Scientist: The target is a DUF1934 domain-containing protein from Oscillospiraceae, possibly just one domain of it.

Target sequence: MDVMIDMTSVQIVNEDRTVTELVTEGVYRMEGDTVHISYEDSEATGFEGSVTEVEVQGERLASIRRSGTATSNLVIETNKKHYCHYAMPFGEMVIGVYTHAIRNRLTPEGGELFLRYTIDMNGSYLSDNEIRLSVRKA

Starting binder: MRFRPAKNMDELVEQARENAEEFLRFLREHFPFIVPPDMKPEDLTDEIARDLLMEIALSAFGGRPPR

The predicted pose of the binder on its target:
Amino acid sequence: MDVMIDMTSVQIVNEDRTVTELVTEGVYRMEGDTVHISYEDSEATGFEGSVTEVEVQGERLASIRRSGTATSNLVIETNKKHYCHYAMPFGEMVIGVYTHAIRNRLTPEGGELFLRYTIDMNGSYLSDNEIRLSVRKA
Amino acid sequence: MRFRPAKNMDELVEQARENAEEFLRFLREHFPFIVPPDMKPEDLTDEIARDLLMEIALSAFGGRPPR
């Protein structure tokens, strides 16, 4: 299903709060209890040439994956910490992700998703993050 | 093959600076908007390396575009 996606990102880094809003077209489908959302990144996202895929299962588990010119995989599991690895030519960056909440109001016709999580980089606190997605038919 | 995971931020910064030429080449290929085009390996201080690594993490895992 072709959709419009409105994404608001709030980051808090050392008391500095940044709010970013993105509106883009994407593809939306629900298979059983799993929602799949995908959109092409653009100059506005900073990752032009990549595709971002969001997958959500209930209010327990989600992932945000980017592939193409940029590559990342963020695993979001309520009340749990996951470690994501980013390979660099001299070593790897290890991102710890602790998820406080997944609020899933997505239906076959679209809806809203809210994610709240904290990340650290190689054991050092980095940011508190909130992502809100609003999805509607294009 | 000789790389080991950094145990903390300071070790990651040290690895980046010890491999500054490779780090800058990687940034220009994958994150061209966060590195000045005229920056040289010798310009890479601890503070600058840390800031660049943070920008990678905030962009790729934190949900904000690189600045």
């Amino acid at each position: 299903m072709d959709v419009m996606i409105d994404m608001t990102s709030v980051q808090i880094v050392n008391e500095d709060r940044t709010v970013t809003e993105l509106v883009t077209e994407g593809v939306y489908r629900m298979e059983g209890d799993t929602v799949h959302i995908s959109y092409e990144d653009s100059e506005a996202t900073g990752f032009e040439g990549s595709v971002t895929e969001v997958e959500v299962q209930g209010e327990r588990l989600a992932s945000i994956r980017r592939s193409g010119t940029a590559t990342s995989n963020l695993v979001i599991e309520t009340n749990k910490k996951h470690y994501c690895h980013y390979a660099m030519p001299f070593g790897e960056m290890v991102i710890g992700v602790y998820t406080h909440a997944i609020r899933n109001r997505l239906t076959p016709e679209g809806g809203e998703l809210f994610l709240r999580y904290t990340i650290d980089m190689n054991g050092s606190y980095l940011s508190d993050n909130e992502i809100r997605l609003s999805v509607r038919k294009a | 093959m000789r790389f080991r995971p950094a145990k903390n931020m300071d070790e990651l910064v040290e690895q980046a600076r010890e491999n500054a030429e490779e780090f800058l080449r990687f940034l220009r290929e994958h994150f061209p908007f966060i590195v000045p085009p005229d920056m040289k390996p010798e310009d890479l201080t601890d503070e600058i390396a840390r800031d660049l690594l943070m920008e990678i993490a905030l962009s790729a895992f934190g949900g904000r575009p690189p600045r």

Colleague: All structures here are computed, and every effect on binding comes from a calculated assessment of the interface rather than an experiment.

Scientist: What does M9L/M54E/G63F/P65L do? On the target, M9 touches M121 and S124, M54 touches L126, G63's backbone hydrogen-bonds to S9, and P65 rests on T20 and T45.

Colleague: This mutant is expected to be a stronger binder and becomes the parent sequence. F63 keeps the backbone bond and adds packing on target I64 and I131. L9 lets go of M121, E54 picks it up, and L65 keeps proline's partners. A ring filling hydrophobic space that glycine left empty is a plausible cause, though the edits aren't separated.

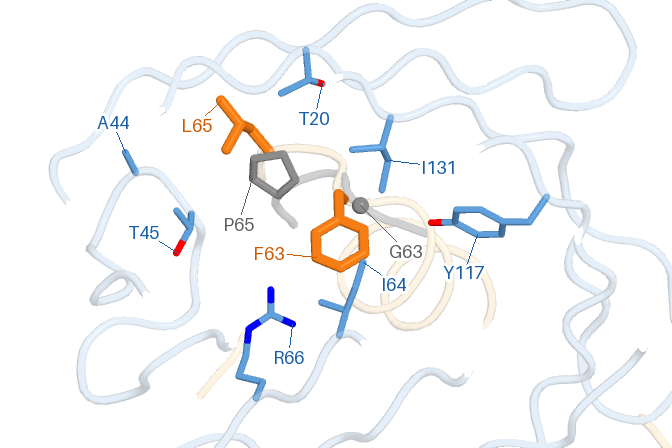
G63F and P65L near target T20, T45, I64 and I131, with old side chains gray, new ones orange and target residues blue. Throughout, dashed lines are the polar contacts of just the one model drawn; the text follows the consensus of the predictions, so the two can differ.

Scientist: And F3Y/I56V/A60L/L65F? F3 lies on target G91 and E92, I56 on Y86 and M93, and L65 on T20 and T45, while A60 grazes F47 and R66.

Colleague: It comes out far behind in the prediction, and the binder shifts position. Y3 meets target F90 and G91, and L60 meets Y86, but V56 has no lasting contact and F65 moves over to M121 and L126. The shorter valine or the bulkier residues may upset the fit.

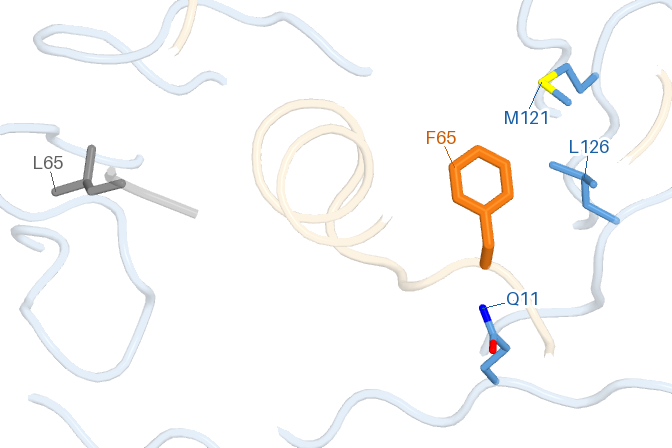
L65F with target Q11, M121 and L126, the old binder overlaid on the new pose.

Scientist: What about F61L alone? That ring, in the binder's third helix, sits against target S72, C84, Y86 and I95, with a backbone hydrogen bond to Y117.

Colleague: A weaker binder is expected. L61 contacts target L74, V97, Y117 and I119 instead. Leucine is still hydrophobic, but apparently cannot span the pocket as a broad, flat ring does.

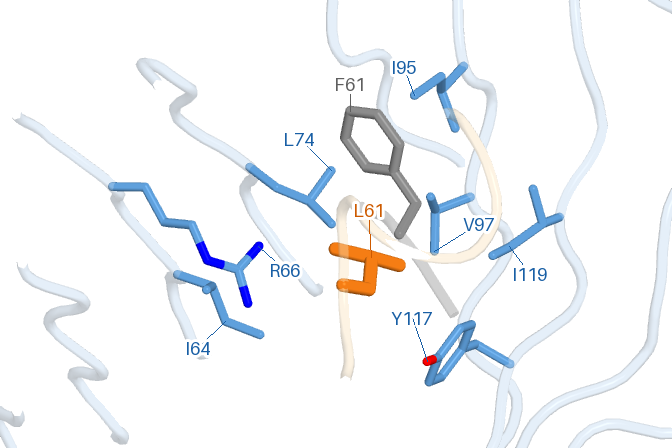
F61L with target L74, I95, V97, Y117 and I119.

Scientist: How does P66T fare? The proline, in the binder's tail, leans on target T45 and G46.

Colleague: The prediction is about level, so the parent sequence stays. T66 hydrogen-bonds to the backbone of target E43 and A44, perhaps an even trade for the lost packing.

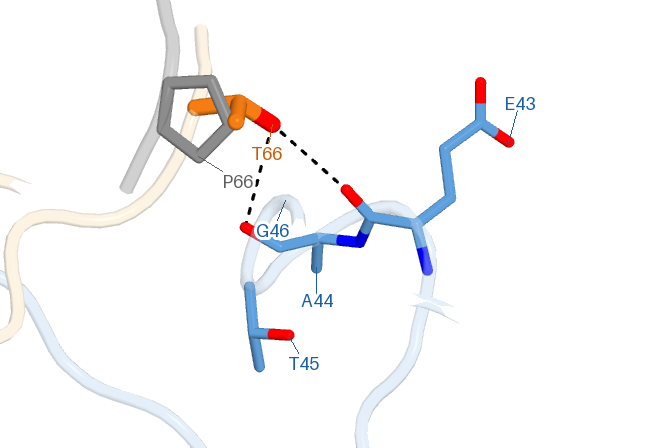
P66T beside target E43, A44, T45 and G46.

Scientist: Take E22D/F61L/P66A. E22 only brushes target P89 and F90, while F61 and P66 sit as before.

Colleague: That one comes out behind in the prediction. D22 skims target P89, A66 makes a backbone bond with A44, and L61 touches L74, I95 and I119. Since F61L sets the design back by itself, it is the likely cause.

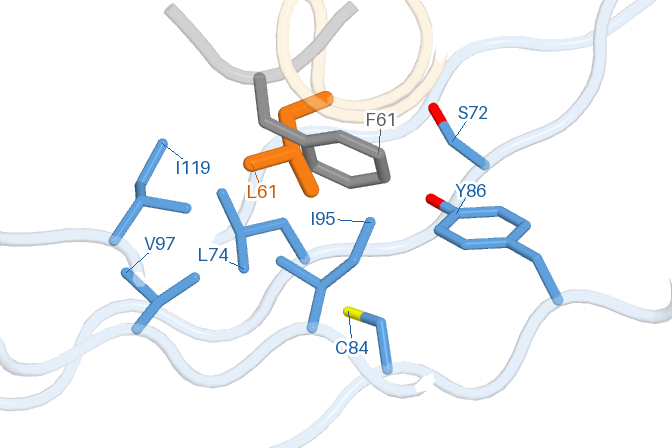
F61L among target S72, L74, C84, Y86, I95 and I119.

Scientist: What happens with F3Y on its own, in the binder's opening loop against target G91 and E92?

Colleague: It comes out ahead in the prediction and is carried forward. Y3 packs on target F90 and G91, and hydrogen bonds appear elsewhere, from binder L9 to N122, A60 to R66 and R64 to T18. The new hydroxyl has no evident partner, so the benefit may lie in how the binder settles. The earlier setback with this edit probably came from its companions.

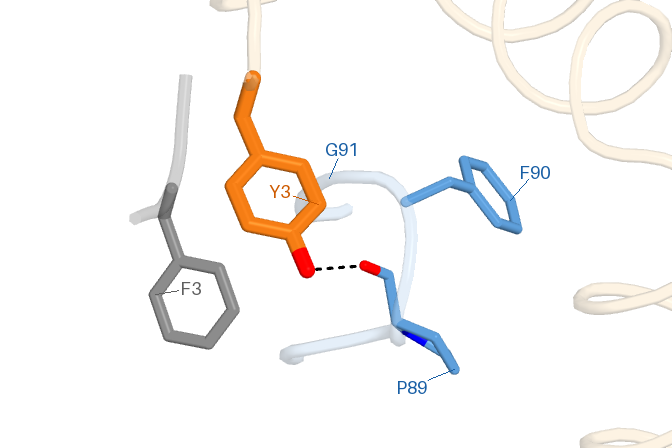
F3Y by target P89, F90 and G91, the old binder overlaid on the new pose.

Scientist: And M1R? The methionine has no stable contact with the target.

Colleague: Predicted binding is essentially unchanged, and the edit isn't kept. Arginine finds no steady partner either, presumably because this end lies outside the interface.

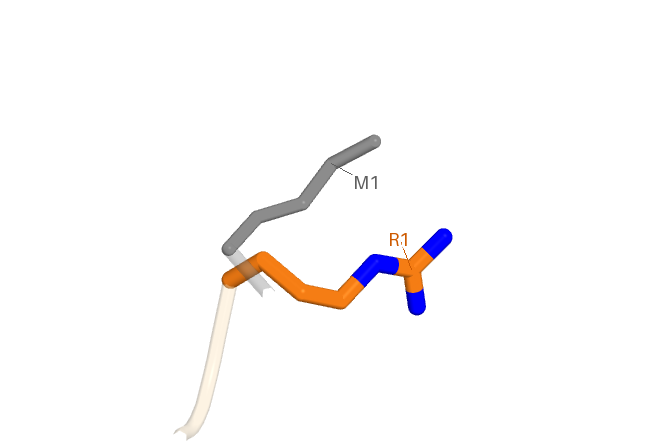
M1R, with no target residue near enough to draw.

Scientist: Next is F26I/I56A/F61M/L65I. F26 covers target Y86, M88 and P89, I56 touches Y86 and M93, F61 fills its pocket, and L65 meets T20, L22 and T45.

Colleague: This mutant is expected to be a much weaker binder. It has no reliable placement on the target, so I can't describe new contacts. Removing two rings and shortening I56, all around target Y86, probably strips away too much hydrophobic surface.

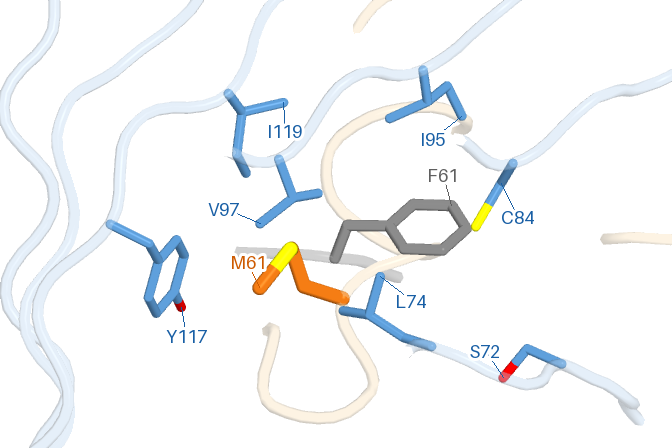
F61M with target S72, L74, C84, I95 and Y117.

Scientist: What does A60M do? The alanine offers a backbone hydrogen bond to target R66.

Colleague: The prediction puts it ahead, making it the new parent sequence. M60 reaches target F47 and Y86. A long, flexible, nonpolar side chain likely suits these aromatic rings, covering surface that alanine is too short to reach.

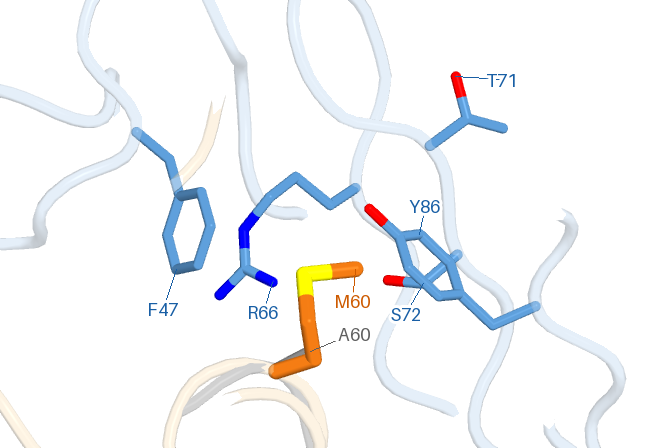
A60M near target F47, R66 and Y86.

Scientist: How about M1R/P5V/S59Y? M1 has no steady partner, P5 grazes target E92, and S59 grazes F47.

Colleague: A stronger binder is expected, and all three edits are kept. V5 packs on target E92, and binder Y3 now hydrogen-bonds to E92 and touches P89. R1 only skims E92, as Y59 does F47. Replacing rigid proline may let the opening loop sit closer, but valine isn't tested alone.

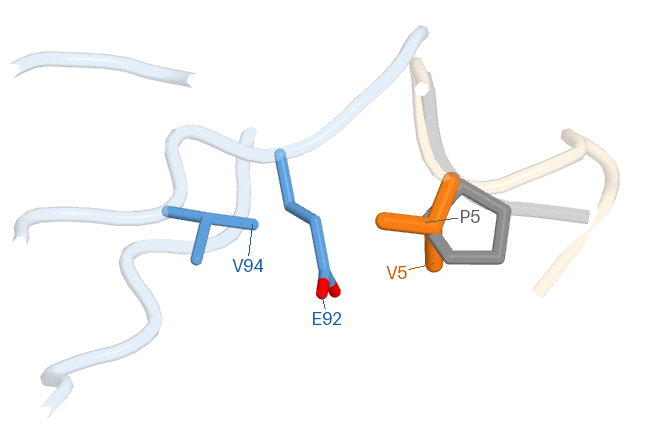
P5V beside target E92 and V94.

Scientist: And G62A, where the glycine's backbone hydrogen-bonds to target Q11?

Colleague: It comes out roughly even in the prediction, so glycine stays. A62 keeps the bond, which needs no side chain. The methyl seems tolerated without adding useful packing.

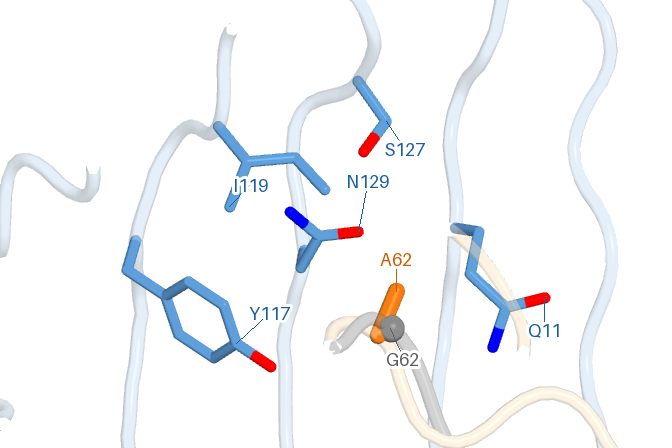
G62A near target Q11, Y117 and N129.

Scientist: What of L12V/N19A/L53M? L12 touches target M93, M121 and N122, N19 touches F90, and L53 lies on M88, M93 and M121.

Colleague: It falls far behind in the prediction. A19 and M53 keep the same partners, but V12 loses its hold, and binder Y3 loses its bond to target E92. Valine's shorter reach toward the methionines is my main suspect, though the other edits may contribute.

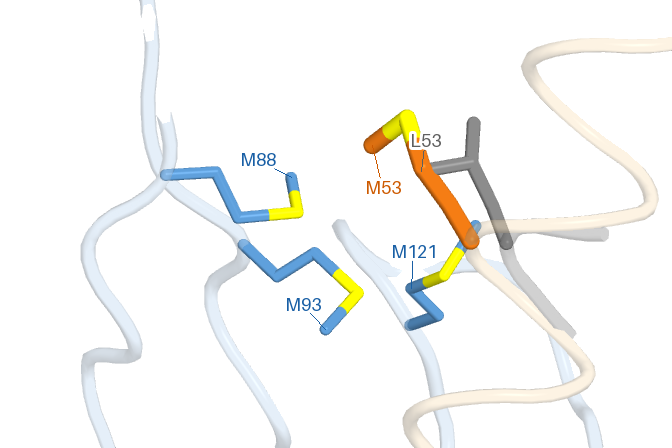
L53M against target M88, M93 and M121.

Scientist: Consider V5P/K7E/N8T/F63L. V5 rests on target E92, and K7 and N8 brush N122. F63 contacts M7, I64, L74 and I131, with backbone bonds to S9 and T20.

Colleague: This is expected to be a weaker binder. P5 leaves target E92, L63 loses L74 and the T20 bond, and E7 and T8 remain peripheral. Binder L12 also slips off M93 and M121. Both a looser opening loop and a less well filled pocket could be responsible.

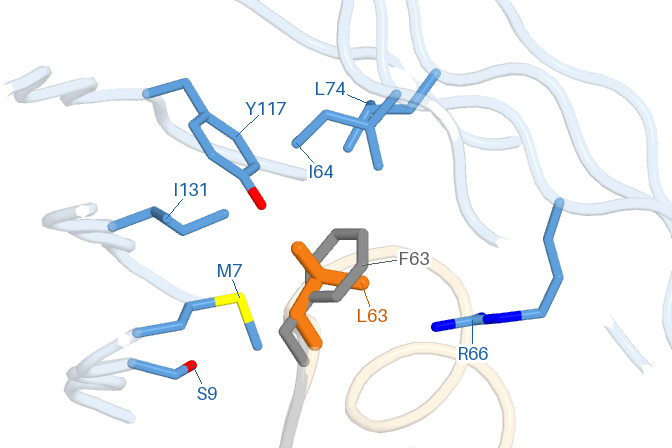
F63L with target M7, S9, I64, L74 and I131.

Scientist: And R1M/V5P/M60L/L65P? R1 skims target E92, V5 packs on it, M60 lies on F47 and Y86, and L65 spans T20, E21, L22 and T45.

Colleague: The prediction leaves it far behind. L60 keeps both aromatic partners and adds target S72, but P65 holds only T20. M1 and P5 make glancing contacts, and binder Y3 loses E92. The likely cost is reduced contact at both ends of the binder, though leucine at 60 isn't cleared.

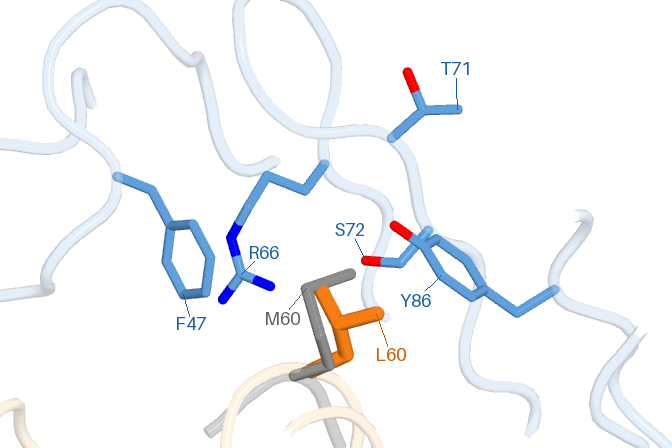
M60L with target F47, S72 and Y86.

Scientist: What does Y3M/F63Q/R64Q give? Y3 lies along target P89 through E92, F63 is in its hydrophobic pocket, and R64 hydrogen-bonds to Q11 and T18.

Colleague: The expectation is a weaker binder. M3 touches only target F90, and Q64 only Q11, without hydrogen bonding. Q63 gains a bond to R66 but gives up M7 and L74. One new polar contact probably can't repay two lost rings and arginine's bonds.

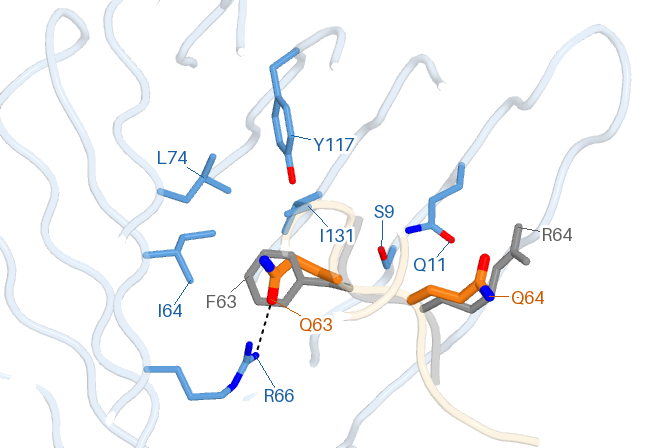
F63Q and R64Q near target Q11, I64, R66, L74 and I131.

Scientist: How does E22D do alone? The glutamate now rests on target P89.

Colleague: It is about on a par in the prediction and isn't adopted. The shorter D22 loses that contact, which suggests it contributes little.

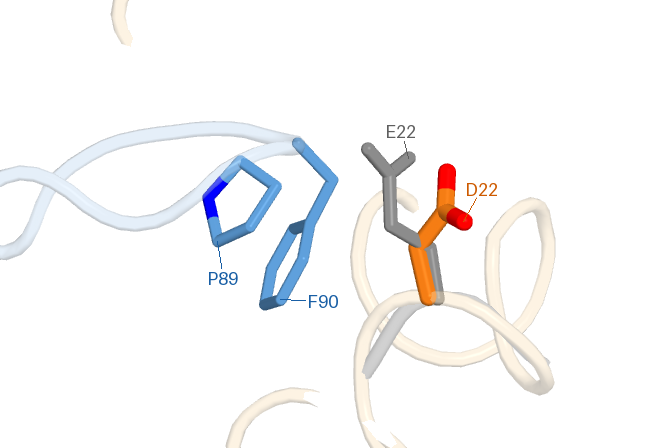
E22D near target P89 and F90.

Scientist: And M60E, replacing the methionine on target F47 and Y86?

Colleague: A much weaker binder is expected. E60 keeps Y86 but loses F47, the binder moves, and its Y3 and V5 come off target E92. Burying a negative charge against aromatic rings is probably costly, beyond the loss of packing.

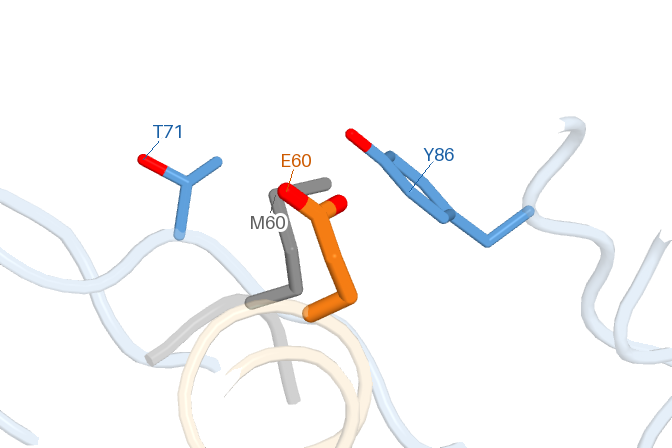
M60E with target T71 and Y86, the old binder overlaid on the new pose.

Scientist: Which design is best overall?

Colleague: The parent sequence carrying M1R/F3Y/P5V/M9L/M54E/S59Y/A60M/G63F/P65L. It comes out far ahead of the start in the prediction, with a confidently modelled interface.

Final binder: RRYRVAKNLDELVEQARENAEEFLRFLREHFPFIVPPDMKPEDLTDEIARDLLEEIALYMFGFRLPR

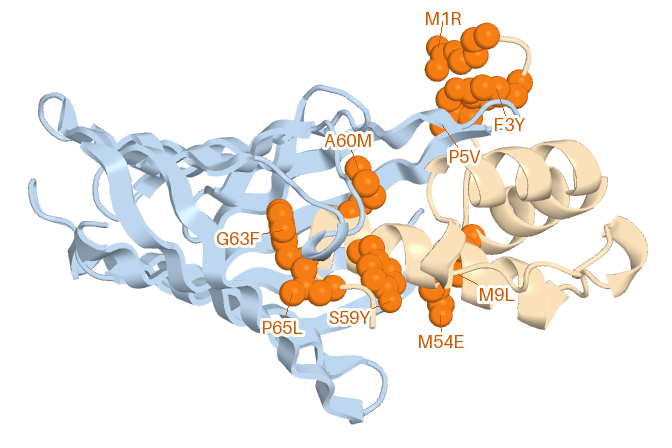
The final complex, with the target pale blue, the binder pale orange and side chains that differ from the start as orange spheres.

Scientist: So what does this target want from a binder?

Colleague: The predictions favor hydrophobic side chains large enough to cover its strands. Single edits support phenylalanine at binder position 61, against target C84, Y86 and I95, methionine at 60, against F47 and Y86, and tyrosine at 3, along P89 through E92.

Evidence from combined edits also favors binder F63 against target I64 and I131, F26 and I56 around Y86, L12 on M93 and M121, V5 on E92, and L65 on T20 and T45. Hydrogen bonds from binder R64 and the neighboring backbone to target S9, Q11, T18 and T20 accompany that packing.

Binder positions 1, 22, 62 and 66 tolerate the replacements tried. The predictions argue against a negative charge at 60 and leucine at 61 and, less certainly, against proline at 5 or 65 and smaller side chains at 12, 26, 56 or 63.